The target is the molybdopterin synthase sulfur carrier subunit from an unclassified Candidatus Bathyarchaeota archaeon.

Target sequence: MINVTVKFFTTLREITGTRERTIEIGEETMVEEVLDKLREEYGKAFEEYVYEKDGKQLSSGLQFLVDGRNIFTISGQKTKLSQNSVLAIIPPIEGGFTA

Starting nanobody, numbered sequentially along the chain: QVQLQESGGGLVQAGGSLRLSCAASGGTGRLFYAAWFRQAPGKAREFAAGIFVGDGITDYEDSVKGRFTISRDNAKNTMYLQMNSLKPEDTAVYYCAALYEVLDSSGEVDDFTSYWGKGTQVTVSS

Modelled complex:
């Protein structure tokens, strides 16, 4: 078993109620499995923010970094996690104007 | 508070070129990601081009790939959008936007904050 920390920012702090979560997972666990656990725990609000409507592809507005590296330069959702890895979910550019 | 100021917009003939600039001033955070968005009359604001500061990776909306180039001058704290082979469909207000890291006293990332410019008009005549 290994420990991984997930860091939340902006809207995800509102959805999860926390700035970060430490999760105990198996070795060889991938980003997608961690996100599935979080989706199950935090429910529909997390799913609608983090995933596209198909519930499978990650929202194109977010960035997912493992130890500071964009997962899509590694293996995307299949990126494996290590002991003390940090998964940061980076918010999109928000705001701008209101109608 | 970071302030973003666009410049370089104007009227240009189809097939022509323009270079937009976005100068950033103020604030204490660290730039993480910068982008250009555009809004044509009666349409939603849409992503055009973006650049990540750390690795320099760029991304472009399909309709501008090969014609637009985003770049950044670190020394001048300024982002650019070089727009070549302009088409009437590129007519829009172009907005500079940026995502900044907010750092704590130890230099660790504590939060993110978004900033937007007021926009600059680009008009491409046929």
């Amino acid at each position: 078993m290994i420990n991984v920390t997930v860091k939340f920012f902006t809207t995800l702090r509102e959805i999860t109620g926390t700035r970060e979560r430490t999760i105990e997972i198996g070795e060889e666990t991938m980003v997608e499995e961690v996100l599935d656990k979080l989706r199950e725990e935090y429910g529909k609000a997390f799913e609608e923010y983090v995933y596209e409507k198909d519930g499978k592809q990650l929202s194109s507005g977010l960035q997912f970094l493992v130890d500071g590296r964009n997962i899509f330069t590694i293996s995307g959702q299949k990126t494996k996690l290590s002991q003390n890895s940090v998964l940061a979910i980076i918010p999109p550019i928000e705001g701008g104007f209101t109608a | 508070q970071v302030q973003l100021q666009e410049s370089g917009g104007g009227l240009v003939q189809a097939g022509g070129s323009l270079r937009l600039s976005c100068a950033a001033s103020g604030g204490t955070g660290r730039l993480f990601y910068a982008a250009w968005f555009r809004q044509a009359p009666g349409k939603a604001r849409e992503f055009a081009a973006g650049i990540f500061v750390g690795d320099g990776i760029t991304d472009y909306e399909d309709s501008v790939k090969g014609r637009f180039t985003i770049s950044r001058d670190n020394a001048k704290n300024t982002m650019y959008l070089q727009m070549n082979s302009l088409k009437p469909e590129d007519t829009a207000v172009y907005y500079c936007a940026a995502l900044y890291e907010v750092l704590d006293s130890s230099g660790e990332v504590d939060d993110f904050t978004s900033y937007w410019g007021k926009g600059t008009q680009v008009t491409v005549s046929s």

Nothing here is measured experimentally: all structures and binding effects are computational predictions.

## Step 1: Asp111

The first replacement puts alanine in place of Asp111, a residue in the binder's CDR3 loop that forms a salt bridge with the target's Arg13. With this modification, predicted affinity falls sharply, so the starting design remains the parent sequence. Alanine only grazes the target's Phe9, and losing the charge pair probably explains the drop.

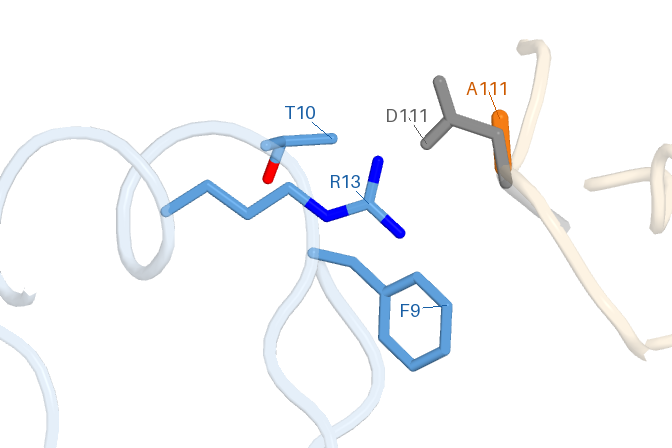
Alanine (orange) in place of Asp111 (gray), with the target's Phe9, Thr10 and Arg13 in blue. Dashes in these pictures mark polar contacts in a single prediction; the discussion ignores those that don't recur across predictions.

## Step 2: Asp110 and Ser114

Serine goes in place of Asp110, and aspartate in place of Ser114. Asp110 makes backbone hydrogen bonds to the target's Arg13 and Arg19, plus a salt bridge with Arg19. Ser114 rests against the target's Ile93 and Glu94, hydrogen-bonding to the latter's backbone.

Computed binding strength shrinks greatly, and the variant has no reliable placement on the target. Removing an acid beside arginine or adding one beside glutamate could each be responsible.

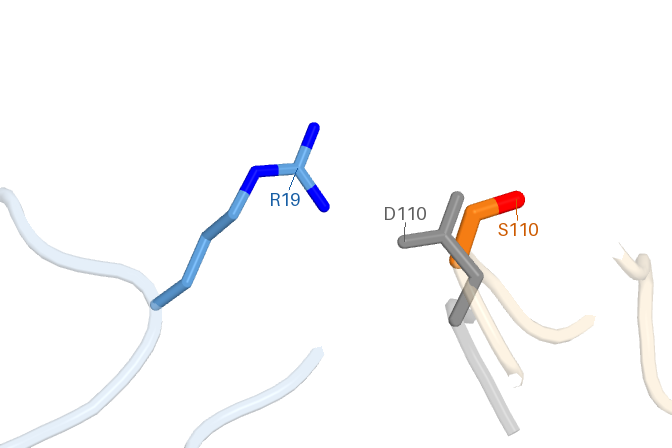
Serine in place of Asp110, with the target's Arg19.

## Step 3: Ile57 and Ala97

This step puts threonine in place of Ile57, which brushes the target's Thr73 from CDR2, and asparagine in place of Ala97, which lies against the target's Ile93. The prediction is a large loss in affinity, with no dependable bound structure. A bigger, polar side chain may sit poorly against isoleucine, though the two replacements are not tested separately.

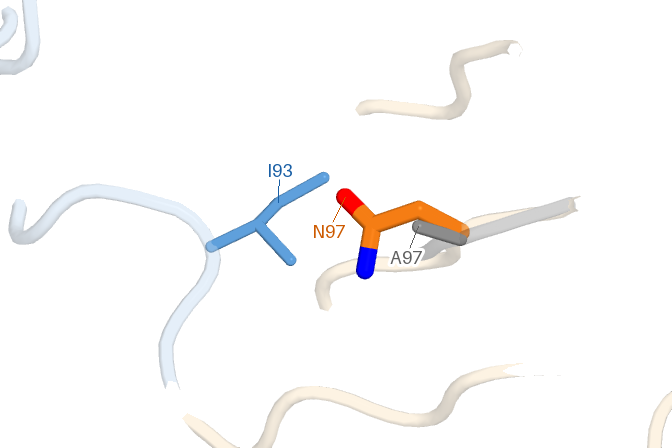
Asparagine in place of Ala97 near the target's Ile93, with the variant overlaid on the parent's pose.

## Step 4: Asp111 and Phe112

Glycine in place of Asp111, the partner of the target's Arg13, comes with tryptophan in place of Phe112, which nestles against the target's Phe9, Ile90 and Pro91. Relative to the parent sequence, the modelled interaction is much weaker and its geometry uncertain. The missing acid could be enough, as step 1 suggests, and the larger ring may also crowd the hydrophobic patch.

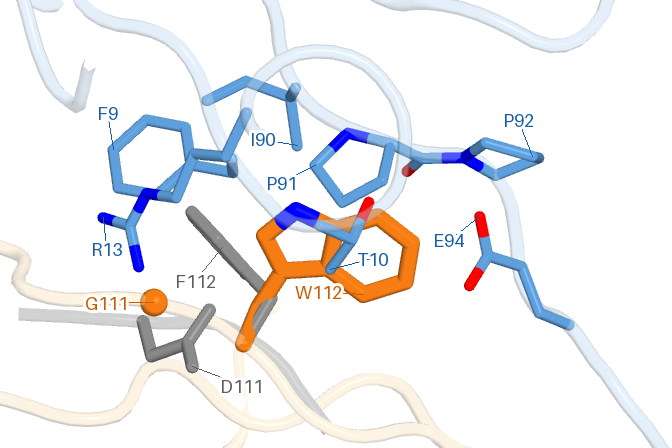
Glycine in place of Asp111 and tryptophan in place of Phe112, overlaid on the parent's pose near the target's Phe9, Arg13, Ile90 and Pro91.

## Step 5: Leu99

The binder takes proline in place of Leu99, a CDR3 residue that lightly touches the target from Ile90 to Ile93. Its predicted affinity falls steeply, and no convincing complex emerges. Proline restricts the backbone and lacks an amide hydrogen, so it may distort the loop.

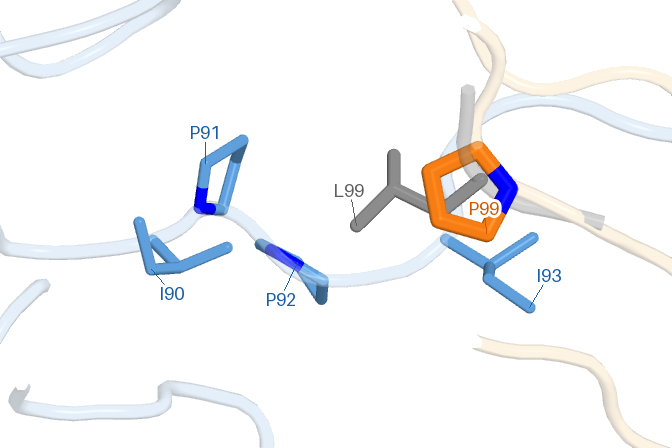
Proline in place of Leu99, overlaid on the parent's pose beside target residues Ile90 to Ile93.

## Step 6: Phe32, Leu99 and Ser114

Here the replacements are tryptophan in place of Phe32, methionine in place of Leu99 and glycine in place of Ser114. Phe32, in CDR1, covers the target's Gln63, Leu65 and Ile90, while the other two border its Ile93. Expected binding strength shrinks drastically, and the docking becomes unreliable. Added bulk at 32 or a missing hydroxyl at 114 might contribute, but no single cause stands out.

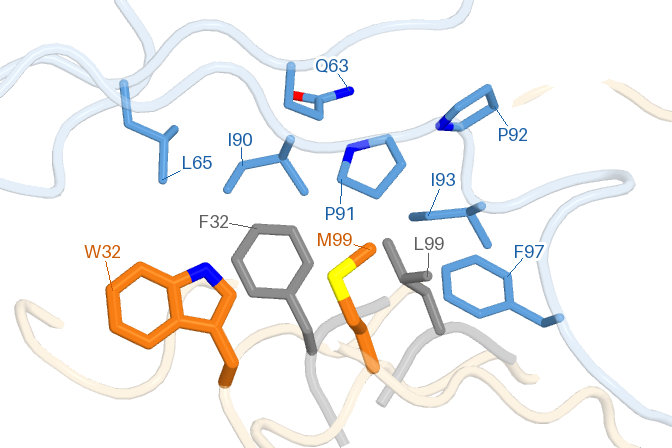
Tryptophan in place of Phe32 and methionine in place of Leu99, with the target's Gln63, Leu65, Ile90 and Ile93.

## Step 7: Leu99 and Asp110

Methionine in place of Leu99, which skims the target's Ile90 to Ile93, is paired with tryptophan in place of Asp110, the partner of the target's Arg19. The variant shows a heavy loss in computed affinity.

Methionine packs against the target's Ile90 and Ile93. Tryptophan keeps the backbone hydrogen bond to Arg13 and leans on Arg19, but cannot form a salt bridge. Ser114 also loses its bond to the target's Glu94. The new packing apparently fails to make up for these polar contacts.

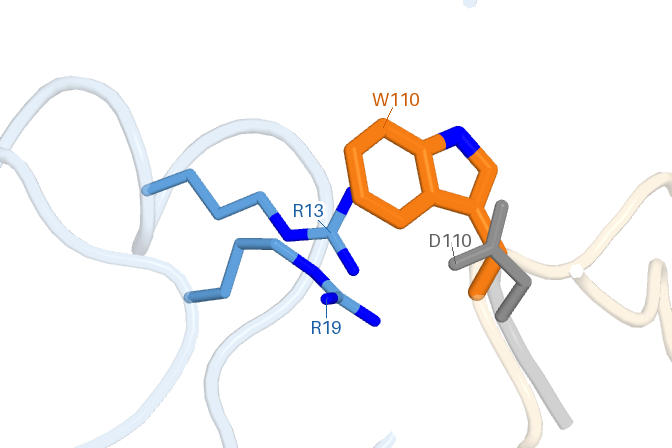
Tryptophan in place of Asp110, with the target's Arg13 and Arg19.

## Step 8: Ala98 and Leu99

Phenylalanine goes in place of Ala98 and histidine in place of Leu99, both originally in light contact with the target's Ile93. The pair makes the predicted interaction far weaker than the parent's.

Phe98 finds no lasting contact, while His99 meets Ile93 and hydrogen-bonds to the backbone of the target's Pro91. Ser114 loses its hold on the target's Ile93 and Glu94, suggesting that CDR3 has been pushed out of position.

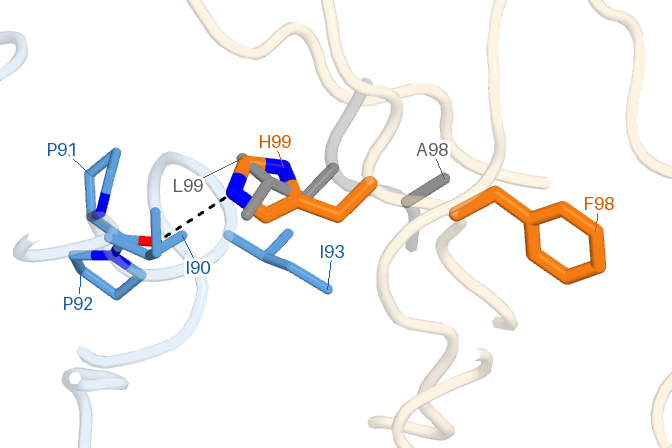
Phenylalanine in place of Ala98 and histidine in place of Leu99, beside target residues Ile90 to Ile93.

## Step 9: Phe32 and Phe112

The binder is modified with glutamine in place of Phe32 and leucine in place of Phe112, removing two rings that both touch the target's Ile90. Modelled affinity falls a long way, leaving no trustworthy binding arrangement. Smaller or more polar side chains probably cover this hydrophobic surface less well.

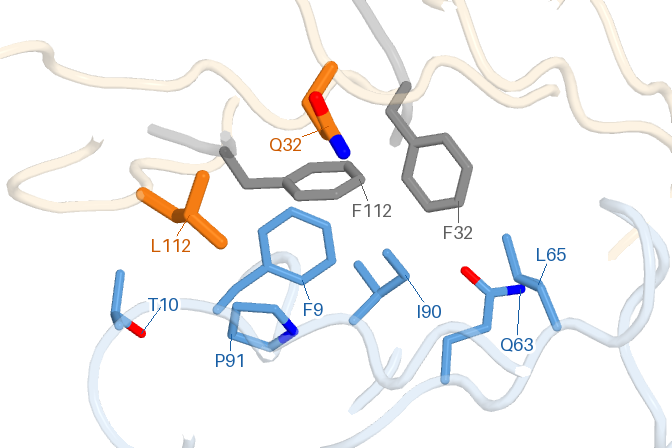
Glutamine in place of Phe32 and leucine in place of Phe112, with the target's Phe9, Gln63, Leu65, Ile90 and Pro91.

## Step 10: Phe112

Methionine in place of Phe112 changes only the side chain facing the target's Phe9, Ile90 and Pro91. Predicted binding strength shrinks severely, and the binder's placement is again uncertain. Since methionine is also hydrophobic, the site seems to need phenylalanine's particular size and flat shape.

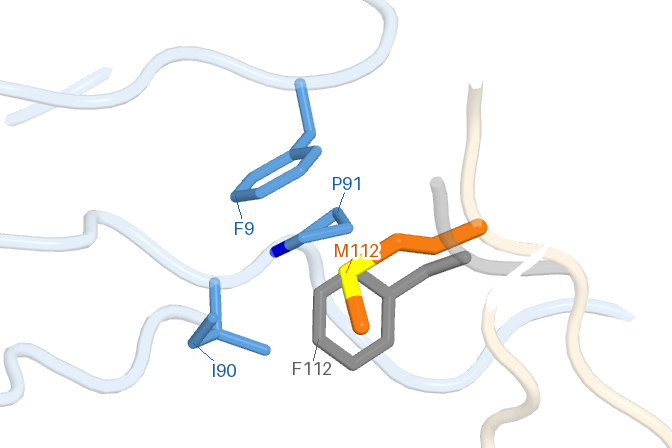
Methionine in place of Phe112, with the target's Phe9, Ile90 and Pro91.

## Step 11: Leu99

Now methionine in place of Leu99 is tried alone, at the edge of the target's Ile90 to Ile93 stretch. The computed result is a large loss in affinity.

Methionine packs more closely on Ile90 and Ile93, but Asp111 loses its salt bridge, Asp110 its backbone bond to the target's Arg19, and Ser114 its bond to the target's Glu94. Together with the proline and histidine variants, this suggests that leucine helps hold CDR3 in shape.

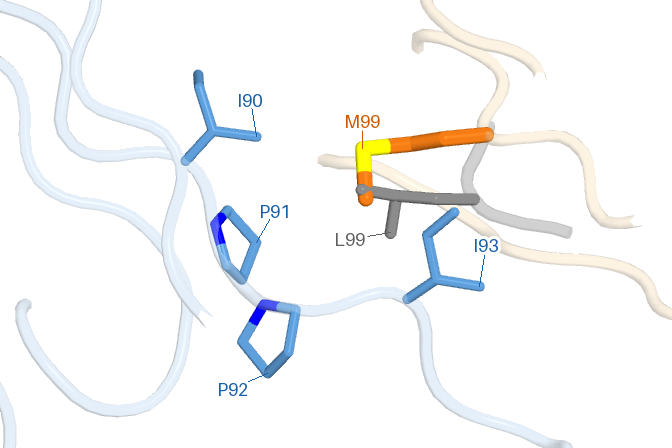
Methionine in place of Leu99, beside target residues Ile90 to Ile93.

## Step 12: Phe52 and Ile57

In CDR2, lysine goes in place of Phe52, which rests on the target's Gln63, and arginine in place of Ile57, which grazes its Thr73. The predicted interaction is stronger, and this variant becomes the parent sequence. The new residues touch the same partners as the old, so the contacts do not explain the gain.

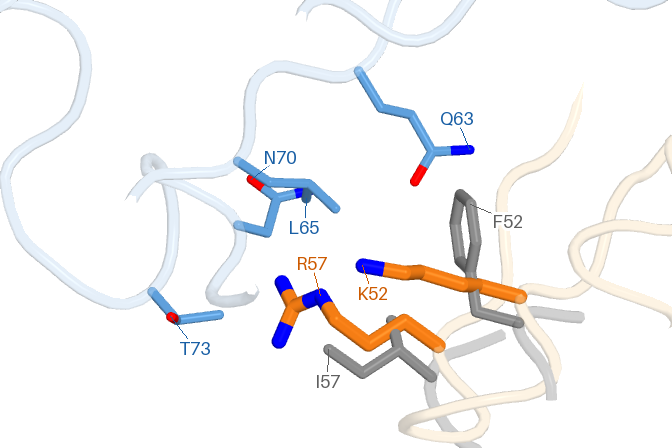
Lysine in place of Phe52 and arginine in place of Ile57, with the target's Gln63, Leu65, Asn70 and Thr73.

## Step 13: Tyr33, Asp55 and Thr113

This step puts alanine in place of Tyr33, serine in place of Asp55 and isoleucine in place of Thr113. Only Tyr33 has a steady target contact, with Ile93. Expected affinity rises, and all three replacements are carried forward.

Ala33 still touches Ile93, Ser55 meets the target's Asn70, and Ile113 makes no lasting contact. Phe32 trades packing on the target's Gln63 and Leu65 for a backbone hydrogen bond to Gln63. Lys52 reaches the target's Gly61 and bonds to the backbone of its Ser60. Smaller side chains may let CDR1 and CDR2 settle better, though no one replacement can take the credit.

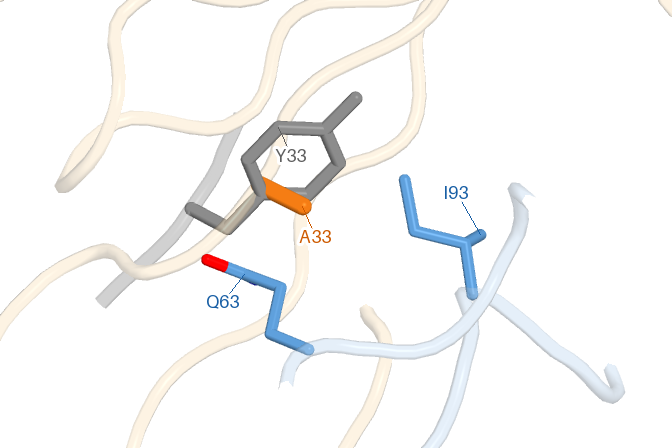
Alanine in place of Tyr33, with the target's Gln63 and Ile93.

## Step 14: Gly54

Threonine goes in place of Gly54, a CDR2 residue that just reaches the target's Gln63. Modelled binding strength grows, making this the new parent sequence.

Thr54 hydrogen-bonds to the target's Gln63 and Asn70, adds a backbone bond to Gln63, and packs against its Leu65 and Asn70. Threonine's hydroxyl and methyl groups likely suit this mix of amides and hydrophobic surface.

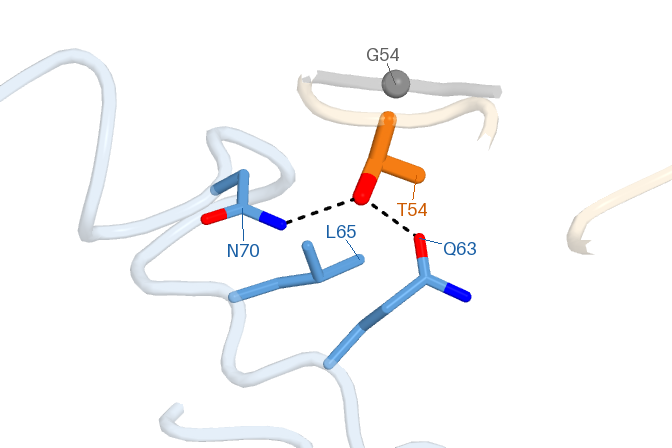
Threonine in place of Gly54, with the target's Gln63, Leu65 and Asn70.

## Step 15: Ser114

Arginine in place of Ser114 lengthens the side chain that bonds to the backbone of the target's Glu94. The prediction is a major loss in affinity, and the parent is retained.

Arginine bonds to the backbone of the target's Ile93 instead, and packs on that residue and the target's Phe97. Phe32 and Thr54 lose their backbone bonds to the target's Gln63, so accommodating it may disturb the wider interface.

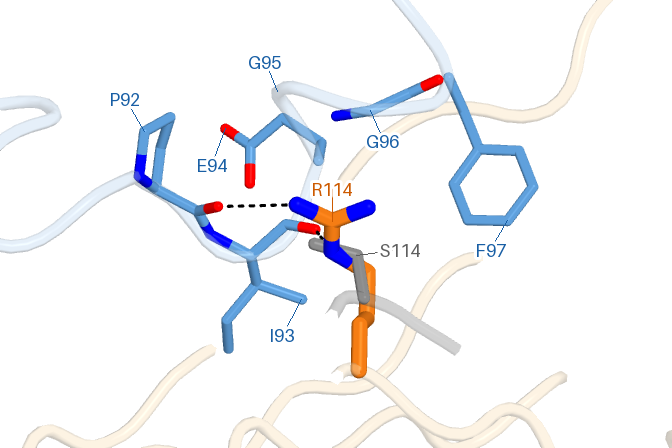
Arginine in place of Ser114, beside target residues Pro92 to Phe97.

## Step 16: Lys52, Ala98 and Ser114

The replacements are asparagine in place of Lys52, aspartate in place of Ala98 and asparagine in place of Ser114. Lys52 contacts the target's Ser60, Gly61 and Gln63, while the other two adjoin its Ile93. Relative to the parent, the computed interaction is much weaker.

The binder shifts. Asn114 keeps the bond to the target's Glu94, but Asp98 has no steady partner, Asn52 touches the target's Ala99 instead, and Phe32 and Thr54 lose their bonds to Gln63. Lysine's reach may matter, though that is not isolated here.

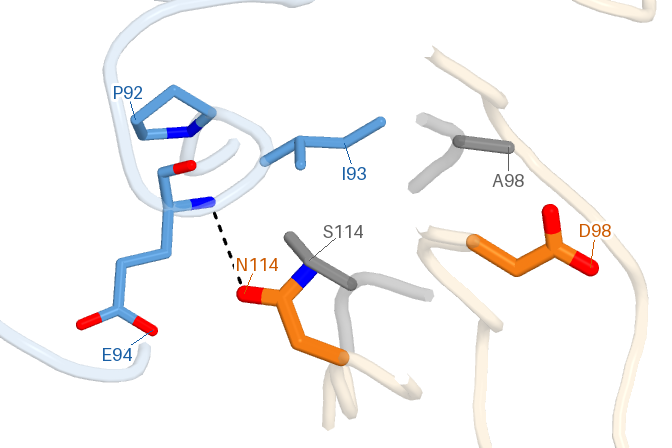
Aspartate in place of Ala98 and asparagine in place of Ser114, with the target's Pro92, Ile93 and Glu94.

## Step 17: Ala33, Ala35 and Val53

The binder receives asparagine in place of Ala33, leucine in place of Ala35 and serine in place of Val53. Ala33 sits against the target's Ile93, Ala35 brushes it, and Val53 grazes the target's Gln63. Predicted affinity falls sharply, with no credible docked structure. Crowding around Ile93 is one possible cause.

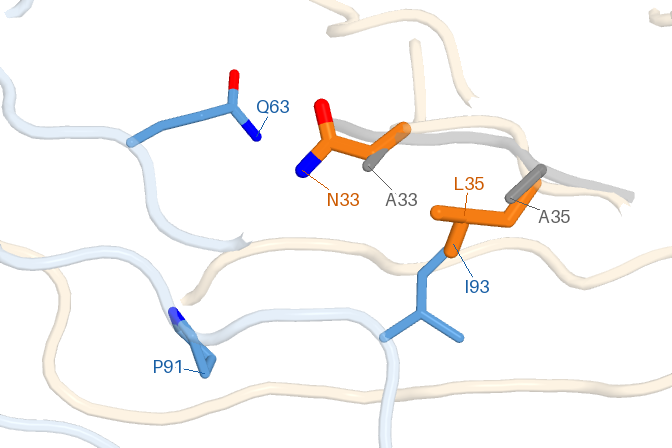
Asparagine in place of Ala33 and leucine in place of Ala35, overlaid on the parent's pose near the target's Gln63, Pro91 and Ile93.

## Step 18: Ala33, Phe112 and Ser114

Leucine goes in place of both Ala33 and Phe112, and glutamate in place of Ser114. The original residues together line the target's Phe9, Ile90, Pro91, Ile93 and Glu94. Expected binding strength shrinks greatly.

The binder moves, with Leu33 and Glu114 reaching the target's Phe97 and Glu114 bonding to its Thr98. Leu112 misses Ile90, and Lys52 leaves the target's Ser60. The new contacts with the target's tail seem a poor trade for the original fit.

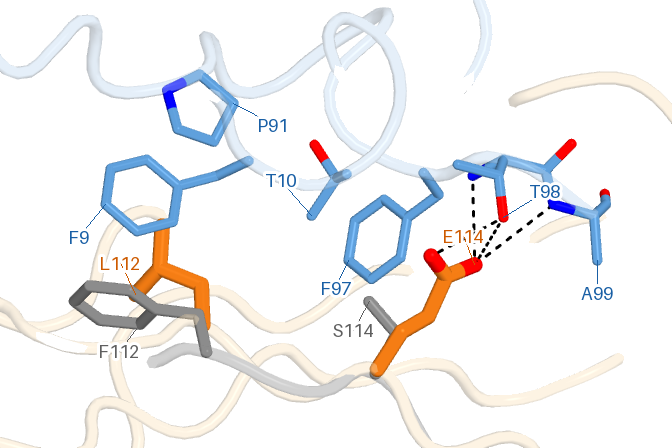
Leucine in place of Phe112 and glutamate in place of Ser114, with the parent overlaid on the new pose near the target's Phe9, Pro91, Phe97 and Thr98.

## Step 19: Val53 and Thr54

Asparagine goes in place of Val53, which skims the target's Gln63, and glutamine in place of Thr54, which engages its Gln63, Leu65 and Asn70. The variant shows a large loss in modelled affinity.

Neither new residue keeps a steady contact, and Phe32 and Lys52 lose their hydrogen bonds to the target. Glutamine may be too long for threonine's niche, although the replacement at 53 could also unsettle the loop.

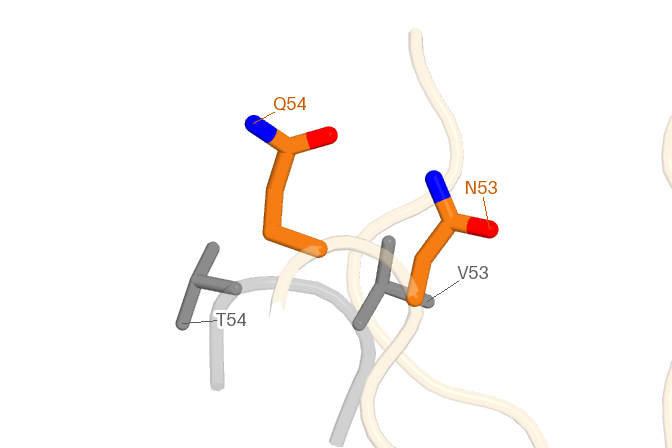
Asparagine in place of Val53 and glutamine in place of Thr54, with the parent overlaid on the new pose.

## What the predictions favor

The best design comes from step 14 and carries Ala33, Lys52, Thr54, Ser55, Arg57 and Ile113. It is predicted to bind far better than the starting nanobody, with a confidently modelled interface.

Final sequence: QVQLQESGGGLVQAGGSLRLSCAASGGTGRLFAAAWFRQAPGKAREFAAGIKVTSGRTDYEDSVKGRFTISRDNAKNTMYLQMNSLKPEDTAVYYCAALYEVLDSSGEVDDFISYWGKGTQVTVSS

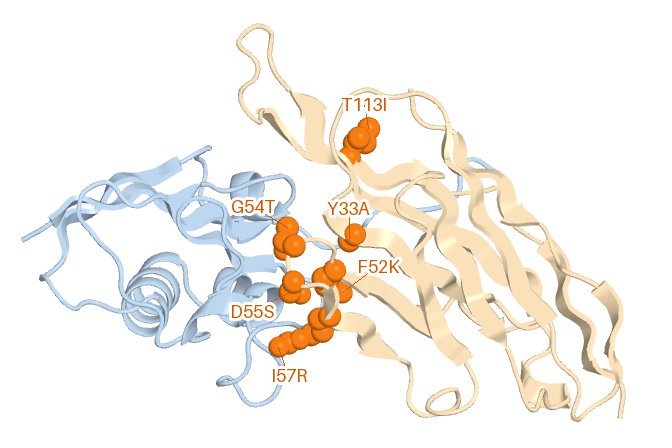
The final complex, with the target in pale blue, the binder in pale orange and the changed side chains as orange spheres.

The predictions favor acids at binder positions 110 and 111, facing the target's Arg19 and Arg13, and phenylalanine at 112 against its Phe9, Ile90 and Pro91. Phe32 also covers Ile90, with Leu99 close by. Around the target's Ile93, the favored design has small residues at 33, 97 and 114, while Ser114 and the framework's Trp116 bond to the backbone of the target's Glu94. In CDR2, lysine at 52 reaches the target's Ser60, and the compact, polar Thr54 and Ser55 suit the surface around its Gln63 and Asn70.

The predictions argue against removing the CDR3 acids, replacing Leu99 or Phe112, or enlarging Ser114. Extra packing is worth little here when it costs the existing salt bridges and hydrogen bonds.